Mutations in a helical minibinder against Funneliformis 13461_t:CDS:1

A lone tryptophan, set in a helix among arginines and hydrophobic side chains, marked the binding site on the target, 13461_t:CDS:1 from Funneliformis. All structures and binding effects described here were predicted by computation, and none was measured.

Target sequence, possibly one domain of the protein: MARRQDIQYILTNIDIDAVQNLPFNNDAQSVAAFARNRRIQRIITGRSLMERNVKREVTRILRSQNRYLTSIITLRLWRNCPNLRRQEFIRLAHAANSINRAMLPPRTMGFGNLMVSINIPQETRTEFESNLFHGVEF

Starting binder sequence: SLTVDELYDEFAEIQHRYVLAGGDLDLFREVEREFRRAERDYLRTGDFERFSRALSELAARIAA

In the starting model, binder D9 on helix 1 hydrogen-bonded to that tryptophan, target W78, and formed a salt bridge with target R47. Binder helix 2 lay against the target loop spanning Q41 to I43. Each candidate was made from the best design so far and compared with it.

The first candidate, D5Y/H16Y, changed helix 1, where D5 had touched target T45 and I90 and hydrogen-bonded to the G46 backbone, while H16 had rested on target L75. The pair was computed to be unfavorable. In a different pose, Y5 touched target T45 and hydrogen-bonded to N97, and Y16 lay across target L75, R76 and R79. Losing the hold on target G46 may have mattered, though neither mutation was tested alone.

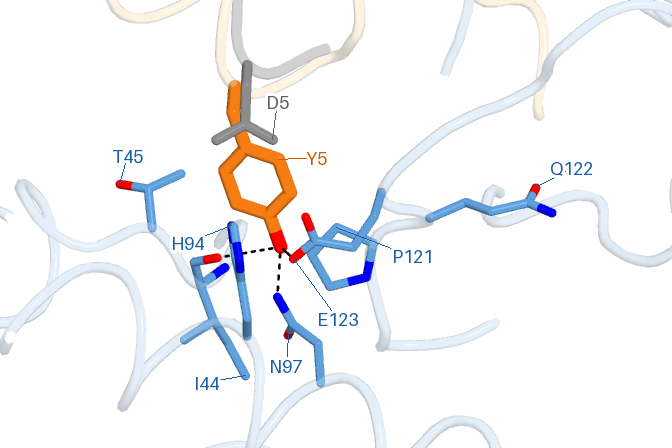
D5Y near target T45, H94 and N97, with the old binder laid onto the new pose, the old side chain gray, the new one orange and target residues blue. Here and below, any dashes link polar atoms that lie close in one sampled model; the discussion ignores those that don't recur across predictions.

Q15M replaced a helix 1 glutamine that had leaned on target H134 and hydrogen-bonded to it. This was computed to be unfavorable. The binder could not be placed reliably, perhaps because methionine lacks the amide that made the bond.

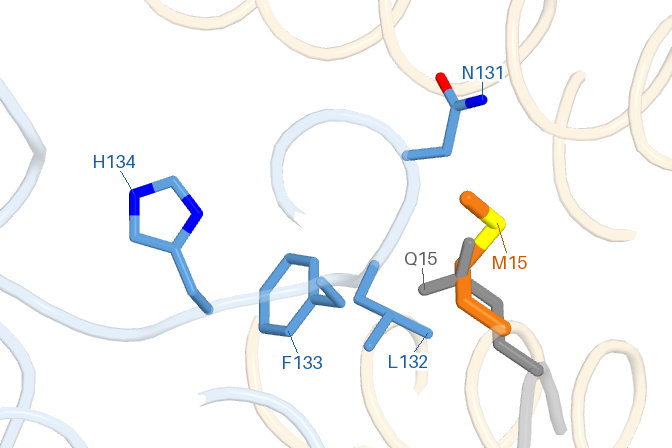
Q15M beside target N131, L132, F133 and H134.

D5A/E32F altered both the aspartate at target T45, G46 and I90 and a helix 2 glutamate touching target N131. The computed effect was strongly unfavorable, and no dependable pose emerged. Removing two acids opposite an arginine-rich surface was a plausible cause.

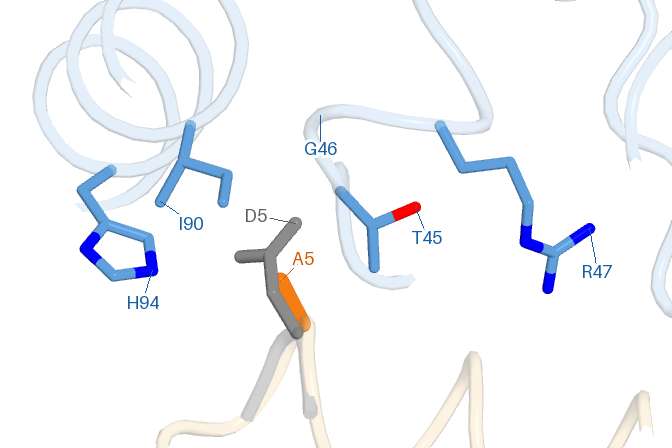
D5A laid onto the earlier design's pose, near target T45, G46 and I90.

Y8W enlarged a helix 1 ring that had sat against target I43 and T45. It was computed to be highly unfavorable. The pose became uncertain, suggesting that an indole was too bulky for this spot on the loop.

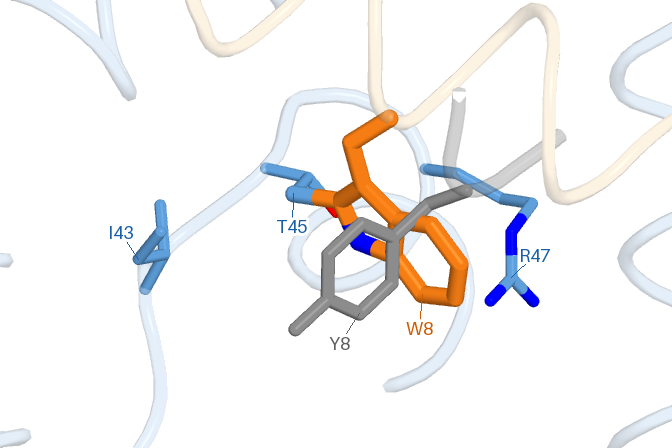
Y8W with target I43, T45 and R47.

V19I added a carbon to a helix 1 valine that had only grazed target Y68. The mutation was computed to be favorable and was carried forward. I19 itself made no lasting contact, but as the pose shifted, binder E13 met target L75, binder F28 met target Y68, and binder E32 formed a salt bridge with target R67. The benefit was therefore probably indirect, arising from how the helices sat.

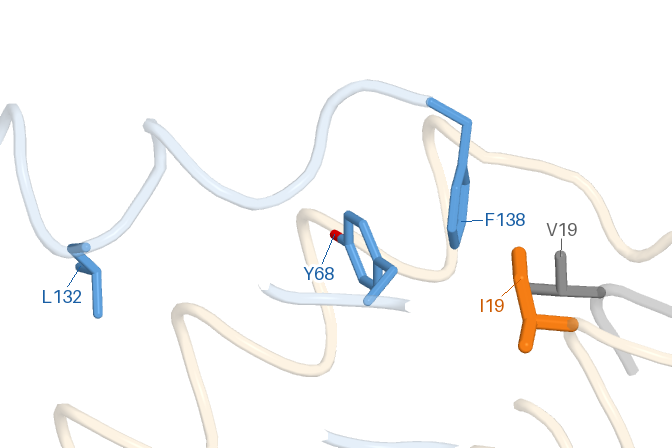
V19I with target Y68, L132 and F138.

In D5E/H16Q, the aspartate at target T45, G46 and I90 changed along with a histidine that by then hydrogen-bonded to target S71 and touched S71, I72 and L75. Together they were computed to be favorable, and both were kept. E5 preserved the aspartate's contacts, Q16 stayed on target I72 and L75, and a shift brought binder L25 onto target Y68. The longer acid or the more flexible glutamine might have eased that movement, but their contributions could not be separated.

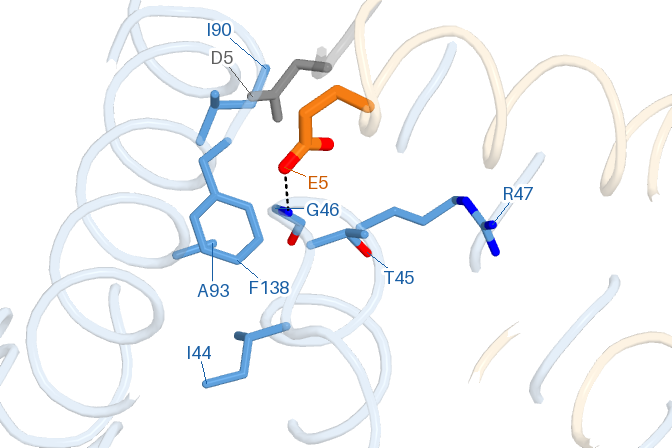
D5E among target T45, G46, R47 and I90.

F35Y put a hydroxyl on a helix 2 ring that no longer had a persistent target contact. The result was computed to be very unfavorable. Y35 found no steady partner either, and the binder moved, parting its L25 and R29 from target Y68 and its R29 from target R67. The hydroxyl may have disturbed the binder's own packing.

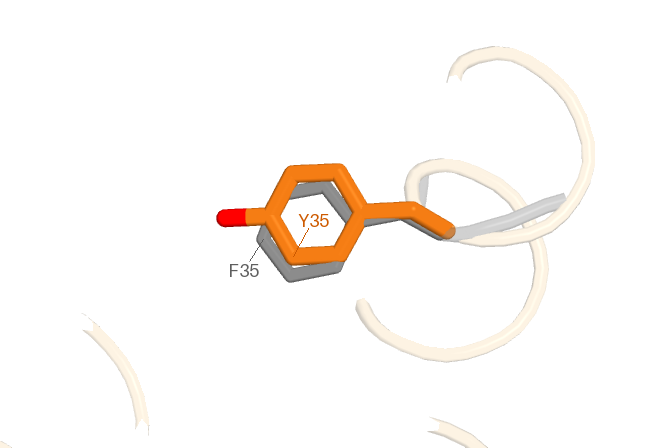
F35Y with the old binder laid onto the new pose and no target residue near enough to draw.

Binder T45, also on helix 2 and without a regular target partner, was mutated in T45P. This was computed to be sharply unfavorable, leaving no trustworthy pose. Proline cannot donate a backbone hydrogen bond and probably disrupted the helix.

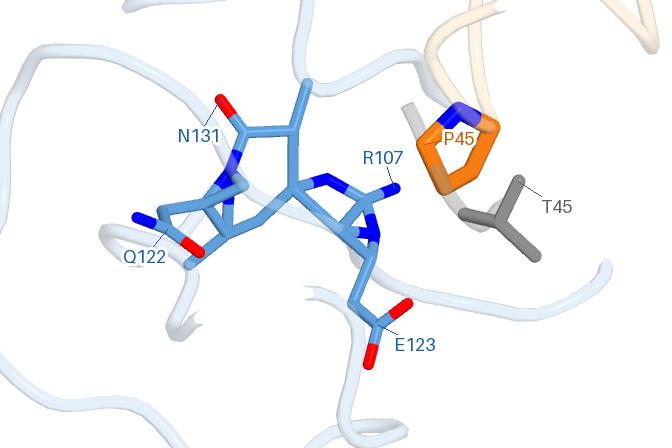
Binder T45P laid onto the earlier design's pose, with target R107, Q122, E123 and N131.

E39D/R44Y changed two helix 2 residues. E39 had touched target R42 and I43 and hydrogen-bonded to the latter's backbone, whereas R44 had no consistent contact. The combination was computed to be strongly unfavorable. In a different pose, D39 retained only target R42, and Y44 merely brushed target Q41, R107 and I120. Aspartate may have been too short to reach the backbone, although the tyrosine could also have contributed.

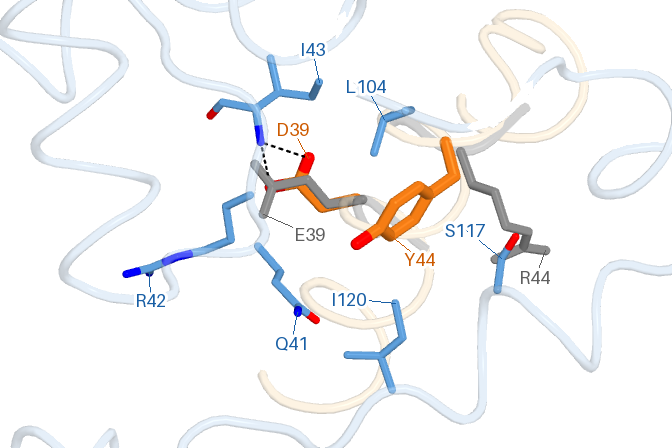
E39D/R44Y near target Q41, R42, I43 and I120, with the old binder laid onto the new pose.

E5Q neutralized the glutamate lying against target T45 and I90 and bonded to the G46 backbone. Its computed effect was unfavorable. Q5 kept those contacts, and a shift even brought binder V4 onto target I43, so the contacts did not explain the result. Negative charge may itself have helped near this basic surface.

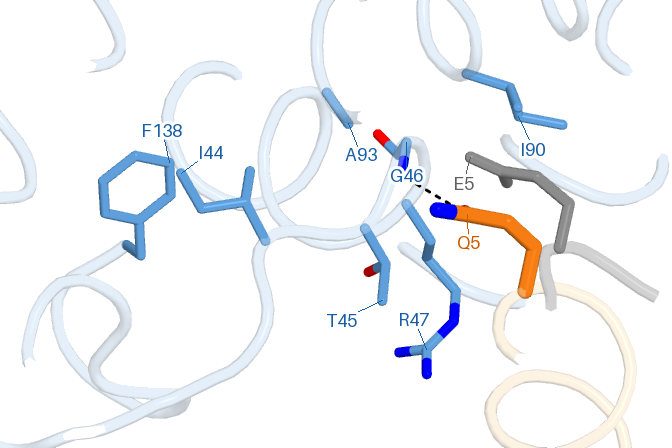
E5Q among target T45, G46, R47 and I90.

L43I moved the branch point of a helix 2 side chain nestled against target Q41, R42 and I43. Computed to be favorable, it joined the best design so far. The isoleucine kept the same neighbors in a shifted pose, and its backbone gained a hydrogen bond to target R107. Its shape probably seated this part of the helix better on the loop.

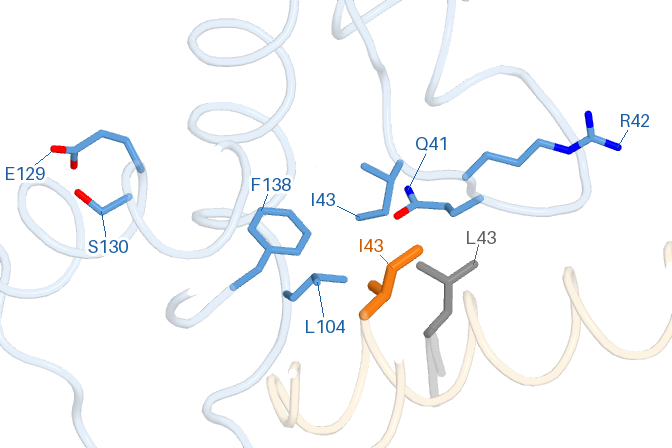
Binder L43I with target Q41, R42, I43 and L104.

E32K reversed the charge of the helix 2 glutamate paired with target R67. The reversal was computed to be unfavorable. K32 only skimmed target E137, and although binder A12 gained target L75, binder Y8, L20 and L25 lost their links to target R47, I72 and Y68, respectively. The salt bridge had likely helped to hold the pose.

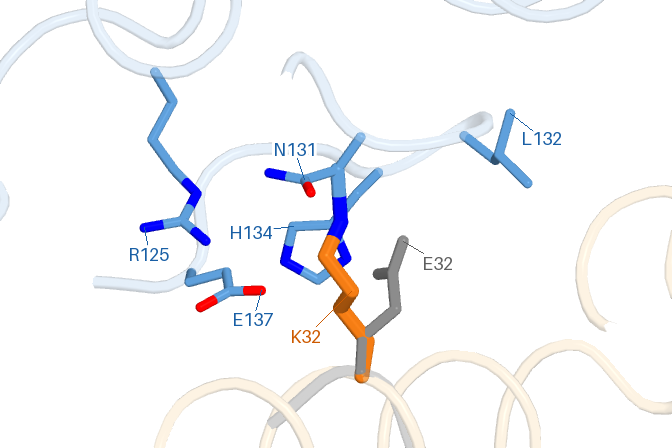
E32K near target N131, H134 and E137, with the old binder laid onto the new pose.

E32I exchanged the same partner of target R67 for a hydrophobic residue. This too was computed to be unfavorable. I32 had no stable contact, binder L25 and F28 left target Y68, and the binder Y8 backbone lost its bond to target R47. As with lysine, the missing salt bridge was the likely cause.

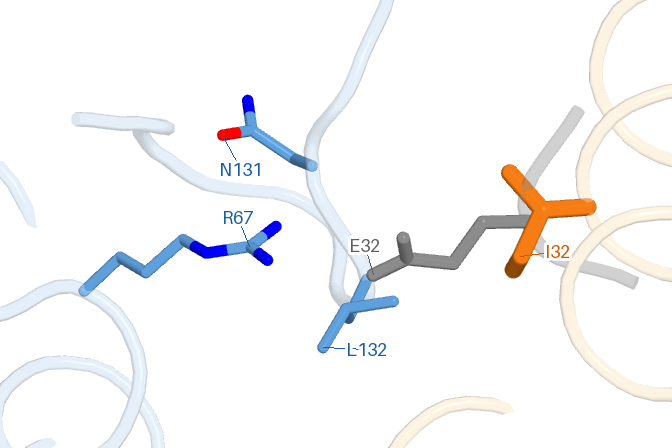
E32I with target R67, N131 and L132.

Y8T shrank the tyrosine that covered target I43 and T45 and whose backbone bonded to target R47. The change was computed to be unfavorable. T8 kept only the backbone bond. Binder F51 reached target I43, but binder L20, L25 and I43 lost their links to target I72, Y68 and R107, respectively. Taken with Y8W, this suggested that the loop suited a ring of tyrosine's size.

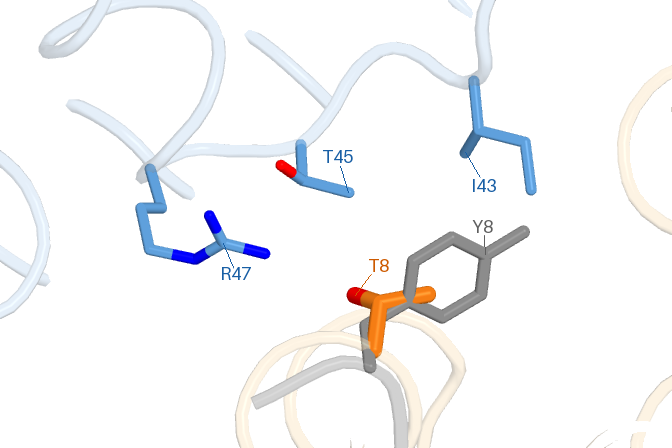
Y8T with target I43, T45 and R47.

E5W replaced the glutamate that now touched target F133 as well as T45, G46 and I90. It was computed to be unfavorable by a wide margin, and the binder's placement was unresolved. Added bulk probably compounded the loss of charge.

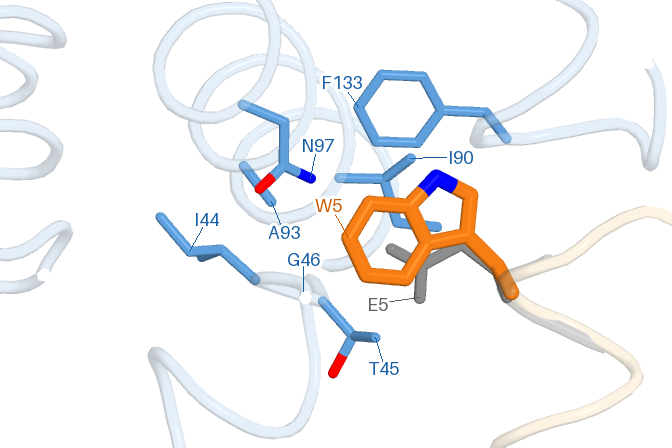
E5W laid onto the earlier design's pose, near target T45, G46, I90 and F133.

I19M put an unbranched side chain on a helix 1 residue whose backbone had come to hydrogen-bond with target R3. The computed outcome was strongly unfavorable. M19 held no steady contact, and the pose shifted. Binder R29 moved away from the like charge of target R67, evidently without compensating. A branched residue here, isoleucine more than valine, may have helped to position the helices.

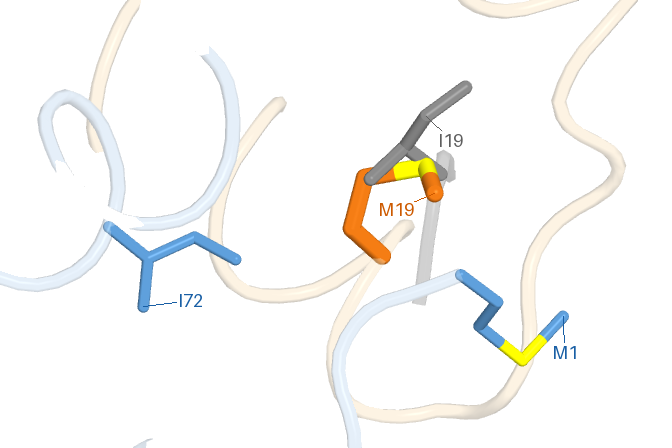
I19M with target M1 and I72.

V4L/I43R changed a helix 1 valine in faint contact with target I43, along with the binder isoleucine that lay on target Q41, R42 and I43 and bonded through its backbone to R107. This candidate was computed to be highly unfavorable and gave no reliable pose. Target R42 and R107 might have repelled the new arginine, but its effect was not isolated from the leucine's.

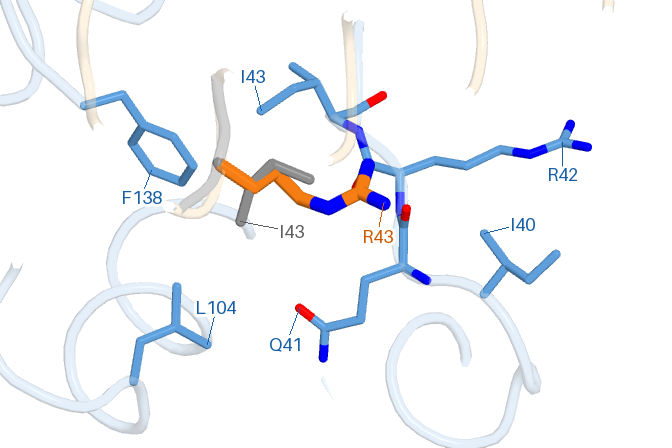
Binder I43R laid onto the earlier design's pose, near target Q41, R42, I43 and L104.

The best design overall carried D5E/H16Q/V19I/L43I. It was computed to be far more favorable than the start, with a confidently predicted interface.

Final binder sequence: SLTVEELYDEFAEIQQRYILAGGDLDLFREVEREFRRAERDYIRTGDFERFSRALSELAARIAA

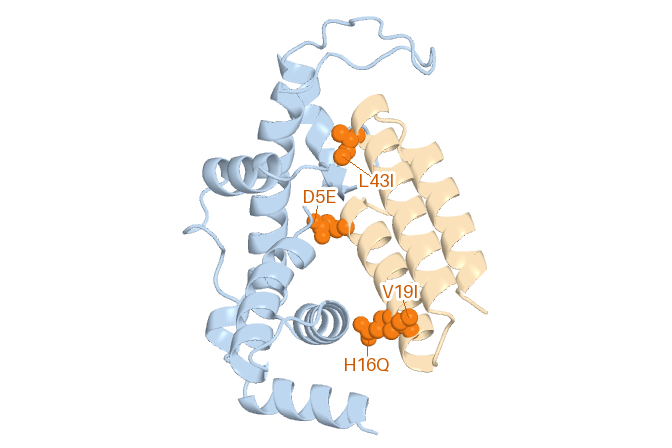
The whole final complex, with the target pale blue, the binder pale orange and side chains that differ from the start as orange spheres.

The predictions favored a binder that met this target's arginines with acids and covered the hydrophobic patches between them. On helix 1, that meant an acid at position 5 by target T45, G46 and I90, tyrosine at 8 against target I43 and T45, and isoleucine at 19. Binder D9 and E13 paired with target R47 and R79, and binder Q16 and L20 covered target I72, though none of these was tested alone.

On helix 2, the predictions favored glutamate at 32 for target R67, phenylalanine at 35, isoleucine at 43 against the loop and, less certainly, glutamate at 39 to reach the loop's backbone. Binder L25 and F28 rested on target Y68, and several unfavorable candidates loosened that patch. The computed results argued against neutral or bulky residues at 5, resizing the ring at 8, methionine at 15 or 19, losing the acid at 32, a hydroxyl at 35 and proline within helix 2.